# Substitutions in an antibody Fv against a bacterial sorting-domain protein

The target comes from the secretion system C-terminal sorting domain-containing protein of Bacteroidetes bacterium ADurb.Bin141.

Target sequence: MTVYPNPSTGKLNILFAKPIARGTIEIQSILGEKILKQNIYNRSEMVITPENISDGIYFVKVFDGNETLCRKLIIKH

Starting antibody Fv: VH: EVQLVESGGGLVQPGGSLRLSCAASEITISGYAMRWVRQAPGKGLEWVSDISTSGFTRYADSVKGRFSISRDNSKNTMYLQMSDLRAEDTAVYYCARLNVEVLYGMDVWGQGTTVTVSS VL: DIQMTQSPASLSASVGDRVTISCQASQDMEGVVNWYQHKPGRAPKLLIFDASRLHTGVPSRFSGSGSGTHFTLTISSLQPEDIATYYCLQSSSTGVTFGGGTKVEIK

Computed backbone of the complex, before any changes:
């Protein structure tokens, strides 16, 4: 899984290594606060622009139906 | 110079309660996430709890359900309410500021307050 | 649950020696790894953040490196004031975990 740009000013491009039939994507802050959670249905990529996201460190967590992948994300406006 | 000063430590019996305070000077805590870290005698540092600028809280499994972190930005103070205290909670308790500019590193710490839980 | 295994638990070295301390994560969770110095009777002090970035005011003899599951703190030329216990810390989606500490002494 690739997340770019990183750092980002808010818009996230998320590219999966393999298409995901059914899964979830979750973004949480480094302190554990859930920012968003969305379902994934038959996708190989996603574009997400979280509302009102502040500067900081976040984790992008993707469950592909079998395992969870995690990437560190830096938001800096 | 930025300072954090802990207070409220002392001797308490098992099952007892204490409230720790962390008062800040030279900064306002409203712009910073804050954290409690402890060190039991002869042991290393252990994360206890943190609180975000928005008031979101998180706890180590060993204290979950017994400890409650809070902040009062108008008093420039963070608190740790400890309940149902146990011998293993005996430690020096440090408060620390998390700074986004050093990627949530703890760049300012207090000198610690001692909590002793003993029969 | 991420565990951070720090080694060695203690070491003795001479002034001017190169010292290397290692910290190993039980899993790669894409966490942020920091290093702290703690002298008895004093507050801990941030040395290195995000594995390799030197905090302002920390002497340049300190450096950090690593990624994935293996991280190191290096003191290129040990000084008497570096006597302390050193801790790694990881922050990840599962929480915050310190290493067990490495006590550094002068021979």
């Amino acid at each position: 899984m690739t997340v770019y740009p990183n750092p980002s000013t808010g818009k996230l491009n998320i590219l999966f290594a393999k298409p995901i039939a059914r899964g979830t994507i979750e973004i949480q802050s480094i302190l554990g606060e859930k920012i968003l959670k969305q379902n994934i249905y038959n996708r190989s990529e996603m574009v997400i622009t979280p509302e009102n996201i502040s500067d900081g460190i976040y984790f992008v967590k993707v469950f592909d139906g079998n395992e969870t992948l995690c990437r560190k994300l830096i938001i800096k406006h | 110079e930025v300072q954090l000063v802990e207070s409220g430590g002392g001797l308490v019996q098992p099952g007892g309660s204490l409230r720790l305070s962390c008062a800040a000077s030279e900064i306002t805590i409203s712009g910073y996430a804050m954290r409690w870290v402890r060190q039991a005698p002869g042991k290393g540092l252990e994360w206890v709890s943190d609180i975000s600028t928005s008031g979101f809280t998180r706890y180590a499994d060993s204290v979950k359900g017994r400890f409650s972190i809070s902040r009062d930005n108008s008093k420039n103070t963070m608190y740790l309410q400890m309940s149902d205290l146990r011998a293993e909670d005996t430690a020096v308790y440090y408060c620390a500021r998390l700074n986004v500019e050093v990627l949530y590193g703890m760049d300012v710490w207090g000198q610690g307050t001692t909590v002793t839980v003993s029969s | 649950d991420i565990q951070m295994t720090q080694s060695p638990a203690s070491l003795s070295a001479s002034v001017g020696d190169r010292v290397t301390i290692s910290c190993q994560a039980s899993q790669d969770m894409e966490g942020v790894v920091n290093w702290y110095q703690h002298k008895p009777g004093r507050a801990p002090k941030l040395l290195i953040f995000d594995a390799s970035r030197l905090h302002t005011g920390v002497p340049s003899r300190f450096s950090g490196s690593g990624s994935g599951t293996h991280f190191t703190l290096t003191i290129s030329s040990l000084q008497p004031e570096d006597i302390a216990t050193y801790y790694c810390l990881q922050s990840s989606s599962t929480g915050v975990t310190f290493g067990g500490g490495t006590k550094v002494e002068i021979k």

The site includes a target loop carrying Ile30, Leu31, Gly32 and Glu33. Neighboring strands add hydrophobic Ile57 and Phe59, polar Gln28, and charged Lys61 and Lys72.

Numbering is sequential along each chain and follows no antibody scheme. Each variant is compared with its parent, the best design so far. All structures and outcomes here are computed predictions, untested by experiment.

## Heavy-chain Asp50Gly and Tyr104Phe, light-chain Met29Val

Do these substitutions reduce affinity for the target?

Yes, predicted affinity falls. In the parent, heavy-chain Tyr104 rests against target Ile30, Leu31 and Gly56, while the other two positions make little contact. Phenylalanine lacks the tyrosine hydroxyl, but the variant cannot be placed reliably, so the cause is unclear.

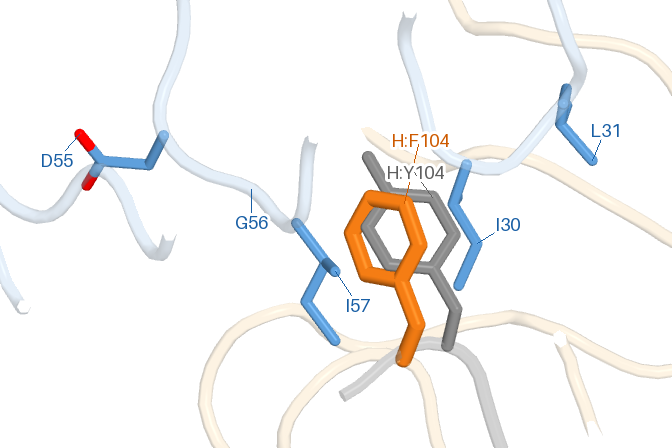
Heavy-chain Tyr104Phe, old side chain gray and new orange, with target Ile30, Leu31, Gly56 and Ile57 in blue. Only one of the repeated predictions is pictured each time, with dashes for its possible hydrogen bonds; the text goes by what most predictions agree on, which may be fewer bonds.

## Heavy-chain Phe56Tyr

How does Phe56Tyr fare against the parent?

About equally, by prediction. The ring still lies against target Leu31, Gly32 and Glu33, and gains a hydrogen bond to the Gly32 backbone. That bond may only repay the cost of taking the hydroxyl out of water. Phenylalanine stays.

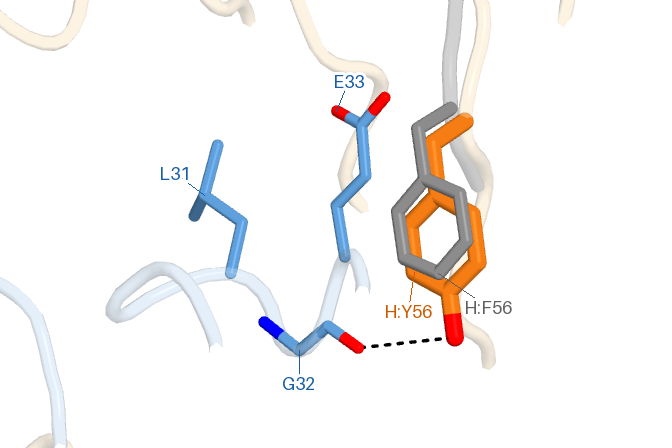
Heavy-chain Phe56Tyr with target Leu31, Gly32 and Glu33.

## Heavy-chain Asp50Trp and Leu98Val

Would dropping this pair mean missing a better binder?

No, predicted binding declines. Both original residues graze target Leu31. The tryptophan settles against target Ile30 and Leu31, while the valine makes no stable contact. Heavy-chain Tyr104 gains a hydrogen bond to the target Ile57 backbone but loses Leu31, and light-chain Val32 loses target Ile30, suggesting that the added bulk displaces neighbors.

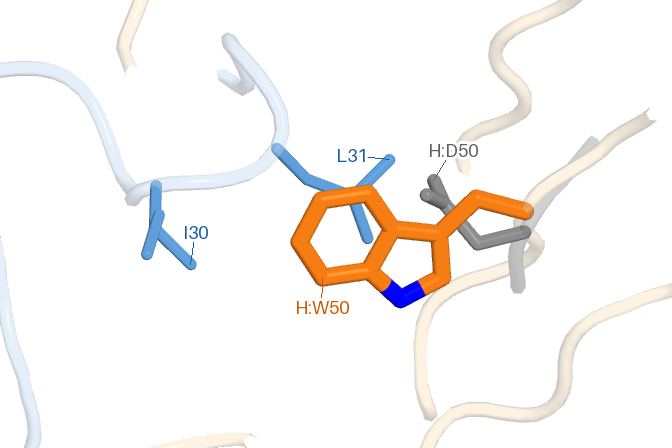
Heavy-chain Asp50Trp with target Ile30 and Leu31.

## Heavy-chain Arg35Ser and Arg58Tyr, light-chain Ser93Ala

What is their impact on binding strength?

Predicted strength drops sharply. In the parent, heavy-chain Arg35 skims target Leu31, heavy-chain Arg58 hydrogen-bonds to the target loop's backbone, and light-chain Ser93 meets target Gln28, Phe59 and Lys61. The variant has no dependable pose to show which change matters.

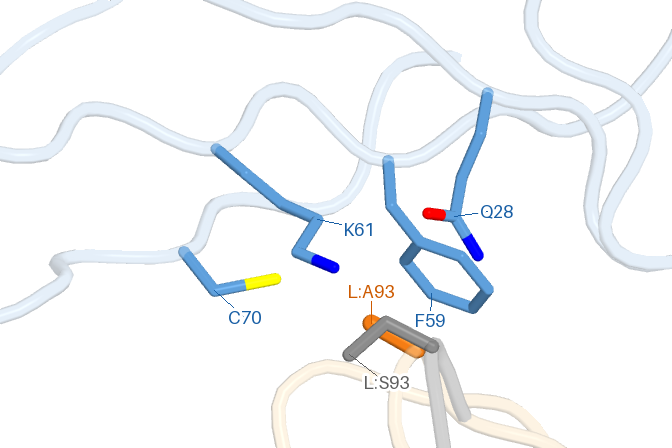
Light-chain Ser93Ala with target Gln28, Phe59, Lys61 and Cys70.

## Heavy-chain Leu98Ile and Tyr104Trp

What does this pair do to the strength of the complex?

It greatly weakens the modelled complex. Both original residues lie by target Leu31, the leucine only marginally. A larger ring or a differently branched neighbor may fit poorly, though the variant's placement is too uncertain to tell.

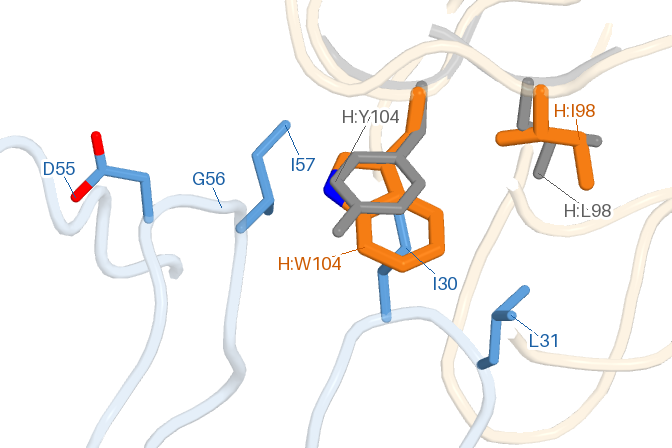
Heavy-chain Tyr104Trp and Leu98Ile with target Ile30, Leu31, Gly56 and Ile57.

## Heavy-chain Ser52Phe, light-chain Glu30Trp and Ser93Leu

Would you agree that this variant beats the parent?

No, it is predicted to bind far worse. The parent's light-chain Glu30 lies along target Cys70 and Arg71 and hydrogen-bonds to the Lys72 backbone. Three polar side chains become larger and hydrophobic, which could crowd the interface, but no reliable pose emerges.

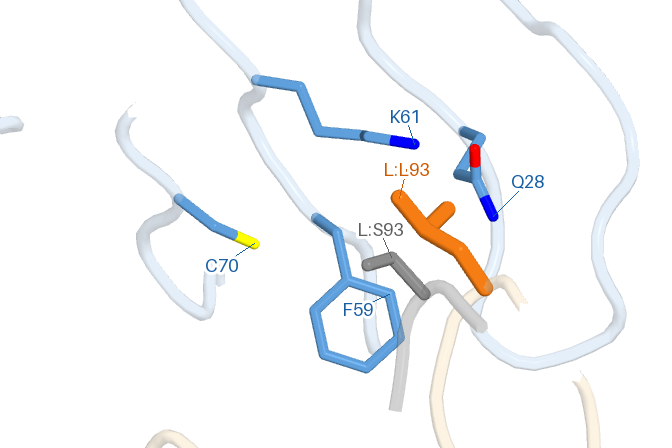
Light-chain Ser93Leu, overlaid on the parent's pose, with target Gln28, Phe59 and Lys61.

## Heavy-chain Ser52Arg and Tyr104Gln, light-chain Asp50Glu

Does this combination reduce affinity?

Yes, predicted affinity falls steeply. Glutamine removes the ring covering target Ile30 and Leu31, glutamate lengthens the salt-bridge partner of target Lys72, and arginine adds bulk beside the loop. The new contacts cannot be established.

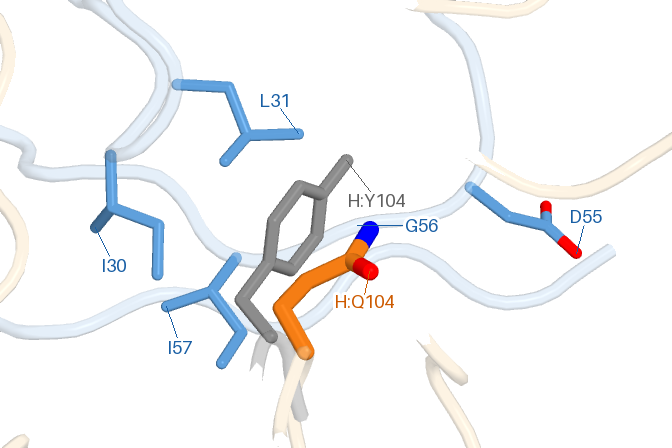
Heavy-chain Tyr104Gln with target Ile30, Leu31, Gly56 and Ile57.

## Heavy-chain Asp50Lys, Ser54Leu and Leu103Asn

How does this variant compare with the parent?

It fares far worse in prediction, with no trustworthy pose. Leucine cannot reproduce the serine's hydrogen bond to target Glu33, asparagine is a polar partner for target Ile57, and lysine reverses a charge near target Leu31. Any of these could contribute.

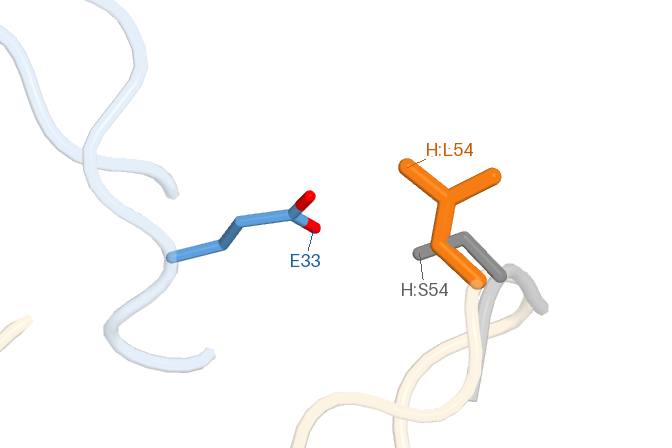
Heavy-chain Ser54Leu, overlaid on the parent's pose, with target Glu33.

## Heavy-chain Asp50Gly and Ser52Tyr, light-chain Ser92Thr

If I set this variant aside, do I miss a better binder?

No, expected binding declines greatly. All three original residues only brush the target, around Ile30, Leu31, Glu33 and Phe59, and the variant's position is unresolved. The contacts offer no explanation, though space may be limited at heavy-chain position 52.

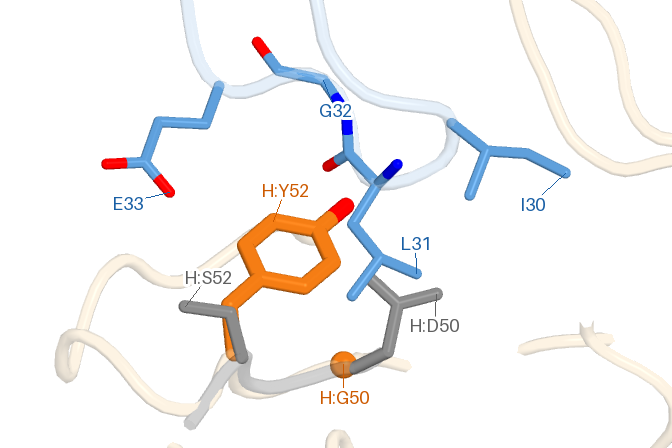
Heavy-chain Ser52Tyr and Asp50Gly, overlaid on the parent's pose, with target Ile30 through Glu33.

## Light-chain Ser91Met

How does Ser91Met affect binding strength?

Predicted strength increases, and this variant becomes the parent. Serine and methionine both contact target Ile30, but the longer, flexible, nonpolar methionine probably covers it better. The gain comes even though light-chain Val32 loses its own contact with that isoleucine.

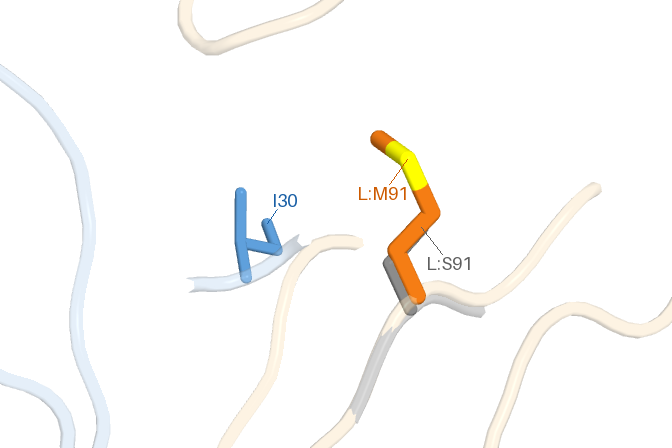
Light-chain Ser91Met with target Ile30.

## Heavy-chain Leu103Phe and Tyr104Ala, light-chain Ser93Thr

What do these substitutions do to the complex?

They are predicted to weaken it. Phenylalanine extends from target Ile57 to Lys72 and Ile74, threonine adds contacts including a hydrogen bond to target Lys61, and heavy-chain Glu101 gains a salt bridge with target Lys76. However, alanine loses the tyrosine's hold on target Gly56 and Ile57, and hydrogen bonds to the target backbone at Ile30 and Lys72 disappear. The losses apparently outweigh the gains.

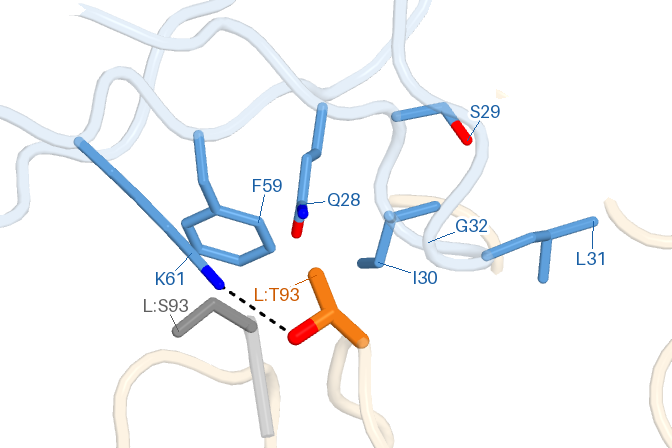
Light-chain Ser93Thr with target Gln28, Gly32, Phe59 and Lys61.

## Heavy-chain Ser54Asp and Tyr104Trp

Is it fair to call this a better binder than the parent?

No, computed binding is far worse. Tryptophan keeps the tyrosine's partners, target Ile30, Gly56 and Ile57, so contacts explain little. Aspartate loses the serine's faint contact with target Glu33, possibly through charge repulsion, but both variants carrying this tryptophan fare badly.

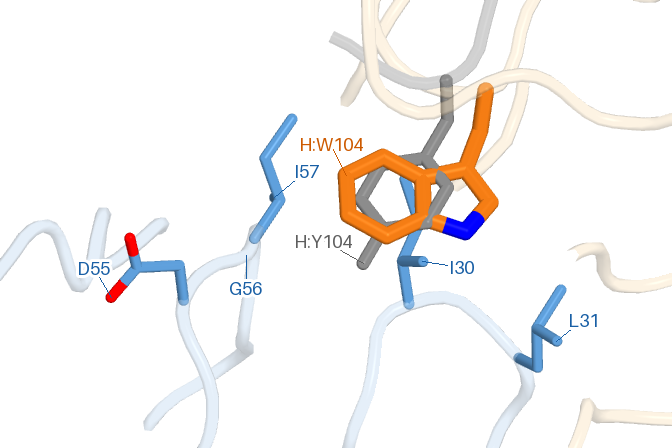
Heavy-chain Tyr104Trp with target Ile30, Gly56 and Ile57.

## Heavy-chain Phe56Arg, light-chain Ser92Asp

Do these two substitutions lower affinity?

Yes, the predicted loss is large. Arginine still meets target Gly32 and Glu33 and adds a hydrogen bond to the Gly32 backbone, while aspartate presses against target Phe59, which serine only grazed. The contacts do not account for the loss, although burying a charge against that ring could be costly.

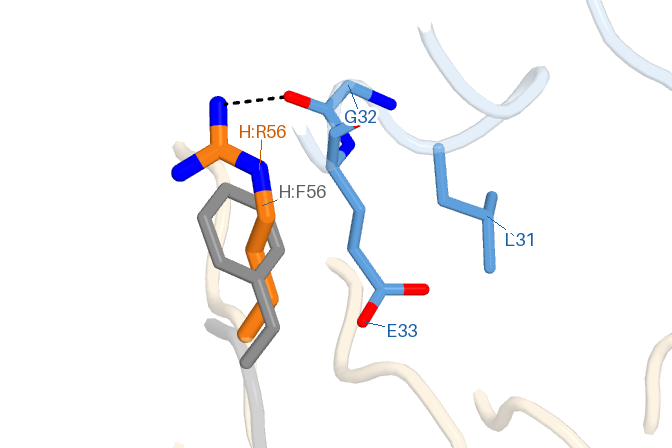
Heavy-chain Phe56Arg with target Leu31, Gly32 and Glu33.

## Heavy-chain Leu103His, light-chain Gly31Gln and Ser93Trp

How does this combination fare beside the parent?

It fares better in prediction, and all three substitutions carry forward. Where serine lay against target Phe59 alone, tryptophan spans Gln28, Phe59, Lys61 and Cys70. Histidine keeps the contact with target Ile57, and glutamine finds no steady partner. Light-chain Val32 regains target Ile30 and Ile57, while light-chain Glu30 loses target Cys70. The broad tryptophan ring is a plausible contributor, but no variant isolates it.

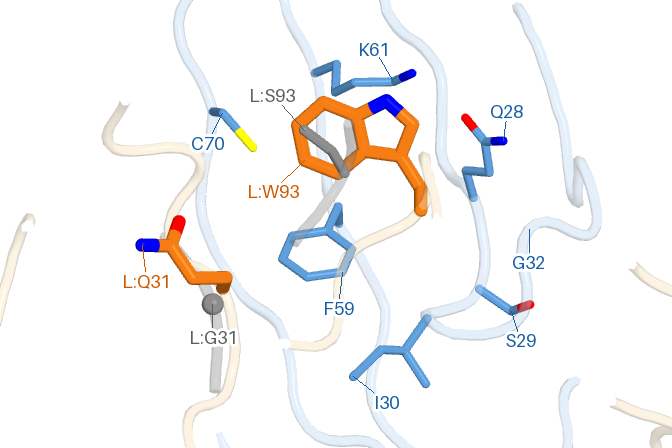
Light-chain Ser93Trp and Gly31Gln with target Gln28, Phe59, Lys61 and Cys70.

## Heavy-chain Ser52Ala and Arg58Asp

Would leaving out this pair mean missing a better binder?

Yes, it is predicted to bind better and becomes the parent. The arginine's hydrogen bonds to the target Ile30 and Leu31 backbone vanish, and both new residues merely skim Leu31. Light-chain Trp93 gains a backbone hydrogen bond to target Gln28 and loses Cys70. Smaller side chains may let the antibody settle differently, but the contacts do not clearly explain the gain.

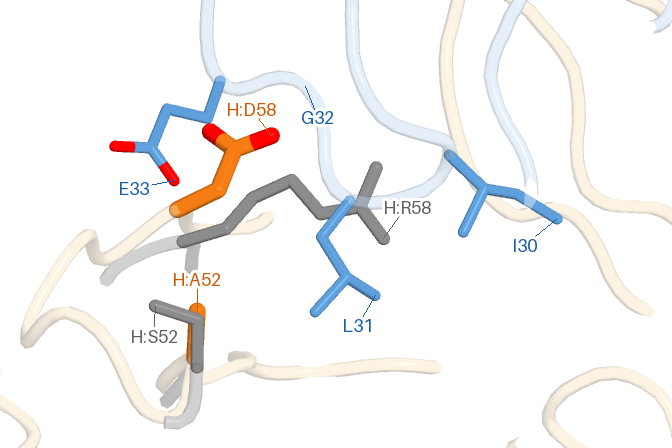
Heavy-chain Arg58Asp and Ser52Ala with target Ile30 through Glu33.

## Heavy-chain Phe56Asn, light-chain Trp93Tyr

What impact does this pair have on binding strength?

Predicted strength decreases. In this parent, the tryptophan covers target Glu26, Ile27, Gln28, Phe59 and Lys61. Tyrosine picks up Cys70 but loses the first three and the Gln28 hydrogen bond. Asparagine keeps target Glu33 but loses Gly32. Reduced coverage at either position could be responsible.

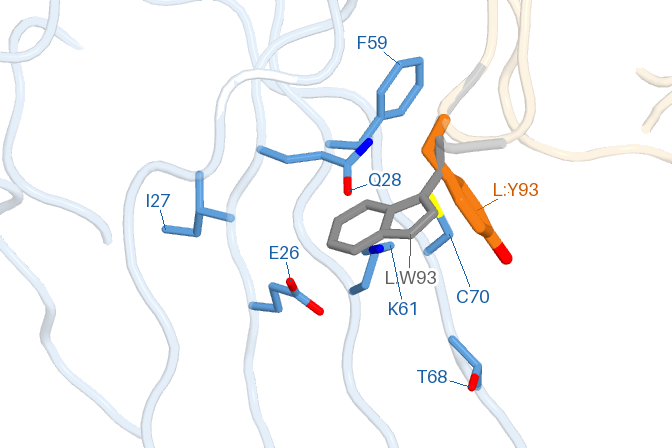
Light-chain Trp93Tyr with target Glu26, Ile27, Gln28, Phe59 and Lys61.

## Light-chain Met91Phe and Trp93Tyr

What happens to the strength of the complex?

It is predicted to weaken greatly. Tyrosine again gives up packing against target Glu26 through Gln28, though the backbone hydrogen bond survives. Phenylalanine still meets target Ile30, and the heavy chain gains contacts with target Leu31 and Gly56. A rigid ring may fit less well than methionine, but the two effects cannot be separated.

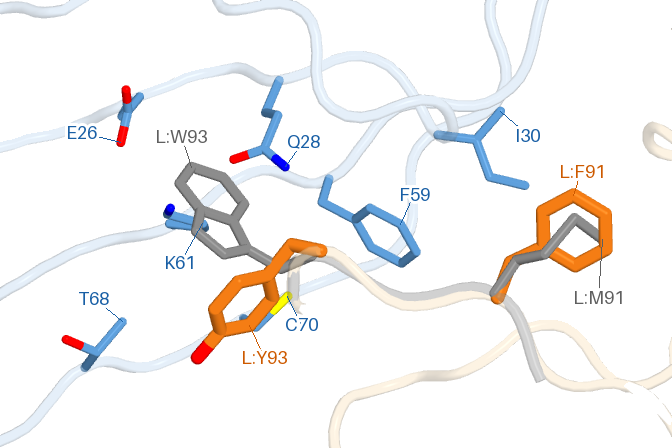
Light-chain Trp93Tyr and Met91Phe with target Gln28, Ile30, Phe59 and Lys61.

## Heavy-chain Ser54Tyr, light-chain Trp93Asn

Would you agree that this variant outperforms the parent?

No, it is expected to bind worse. Tyrosine loses the serine's hydrogen bond to target Glu33 and only brushes the target's own Ser54. Asparagine keeps the backbone hydrogen bond to target Gln28 but lies against only Phe59 and Lys61. Either loss may matter.

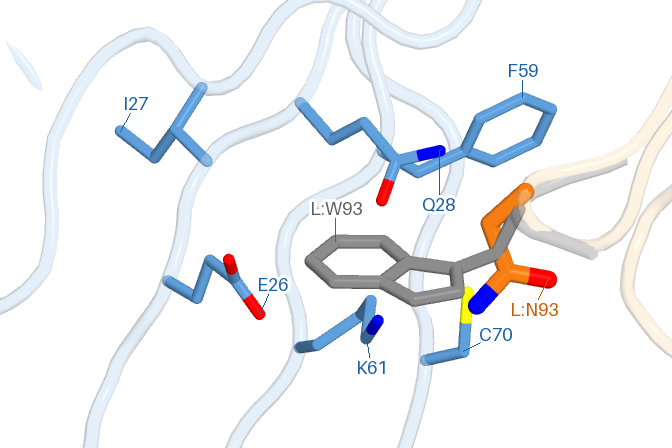
Light-chain Trp93Asn with target Glu26, Ile27, Gln28, Phe59 and Lys61.

## The resulting design

Which design is best overall?

It combines heavy-chain Ser52Ala, Arg58Asp and Leu103His with light-chain Gly31Gln, Ser91Met and Ser93Trp. It is predicted to bind far better than the start, with a confidently modelled interface.

Final sequence: VH: EVQLVESGGGLVQPGGSLRLSCAASEITISGYAMRWVRQAPGKGLEWVSDIATSGFTDYADSVKGRFSISRDNSKNTMYLQMSDLRAEDTAVYYCARLNVEVHYGMDVWGQGTTVTVSS VL: DIQMTQSPASLSASVGDRVTISCQASQDMEQVVNWYQHKPGRAPKLLIFDASRLHTGVPSRFSGSGSGTHFTLTISSLQPEDIATYYCLQMSWTGVTFGGGTKVEIK

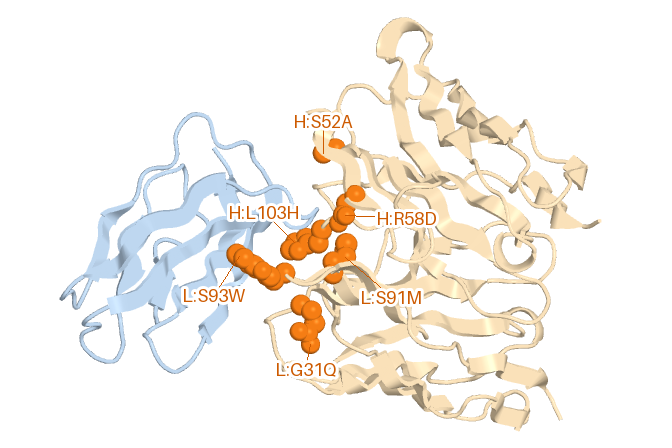
The final complex, target pale blue and binder pale orange, with side chains that differ from the start as orange spheres.

## What does this target want from a binder?

The predictions favor nonpolar coverage of target Ile30 and Ile57. Light-chain Met91, the only substitution shown to help alone, joins light-chain Val32 and heavy-chain Tyr104 around target Ile30, while heavy-chain position 103 accommodates leucine or histidine against target Ile57. They also favor broad rings: light-chain Trp93 across the strands bearing target Gln28 and Phe59, and heavy-chain phenylalanine or tyrosine at position 56 over target Gly32 and Glu33.

The favored design retains three polar pairings: heavy-chain Ser54 with target Glu33, light-chain Asp50 with the charge of target Lys72, and light-chain Glu30 with that lysine's backbone.

The predictions discourage replacing heavy-chain Tyr104 or Ser54, adding bulk at heavy-chain positions 50 and 52, shrinking light-chain Trp93, or placing charges at heavy-chain position 56 and light-chain position 92. These cautions all rest on combined substitutions, so individual blame remains uncertain. Extra contacts alone are a poor guide, since several variants gain them without any predicted improvement.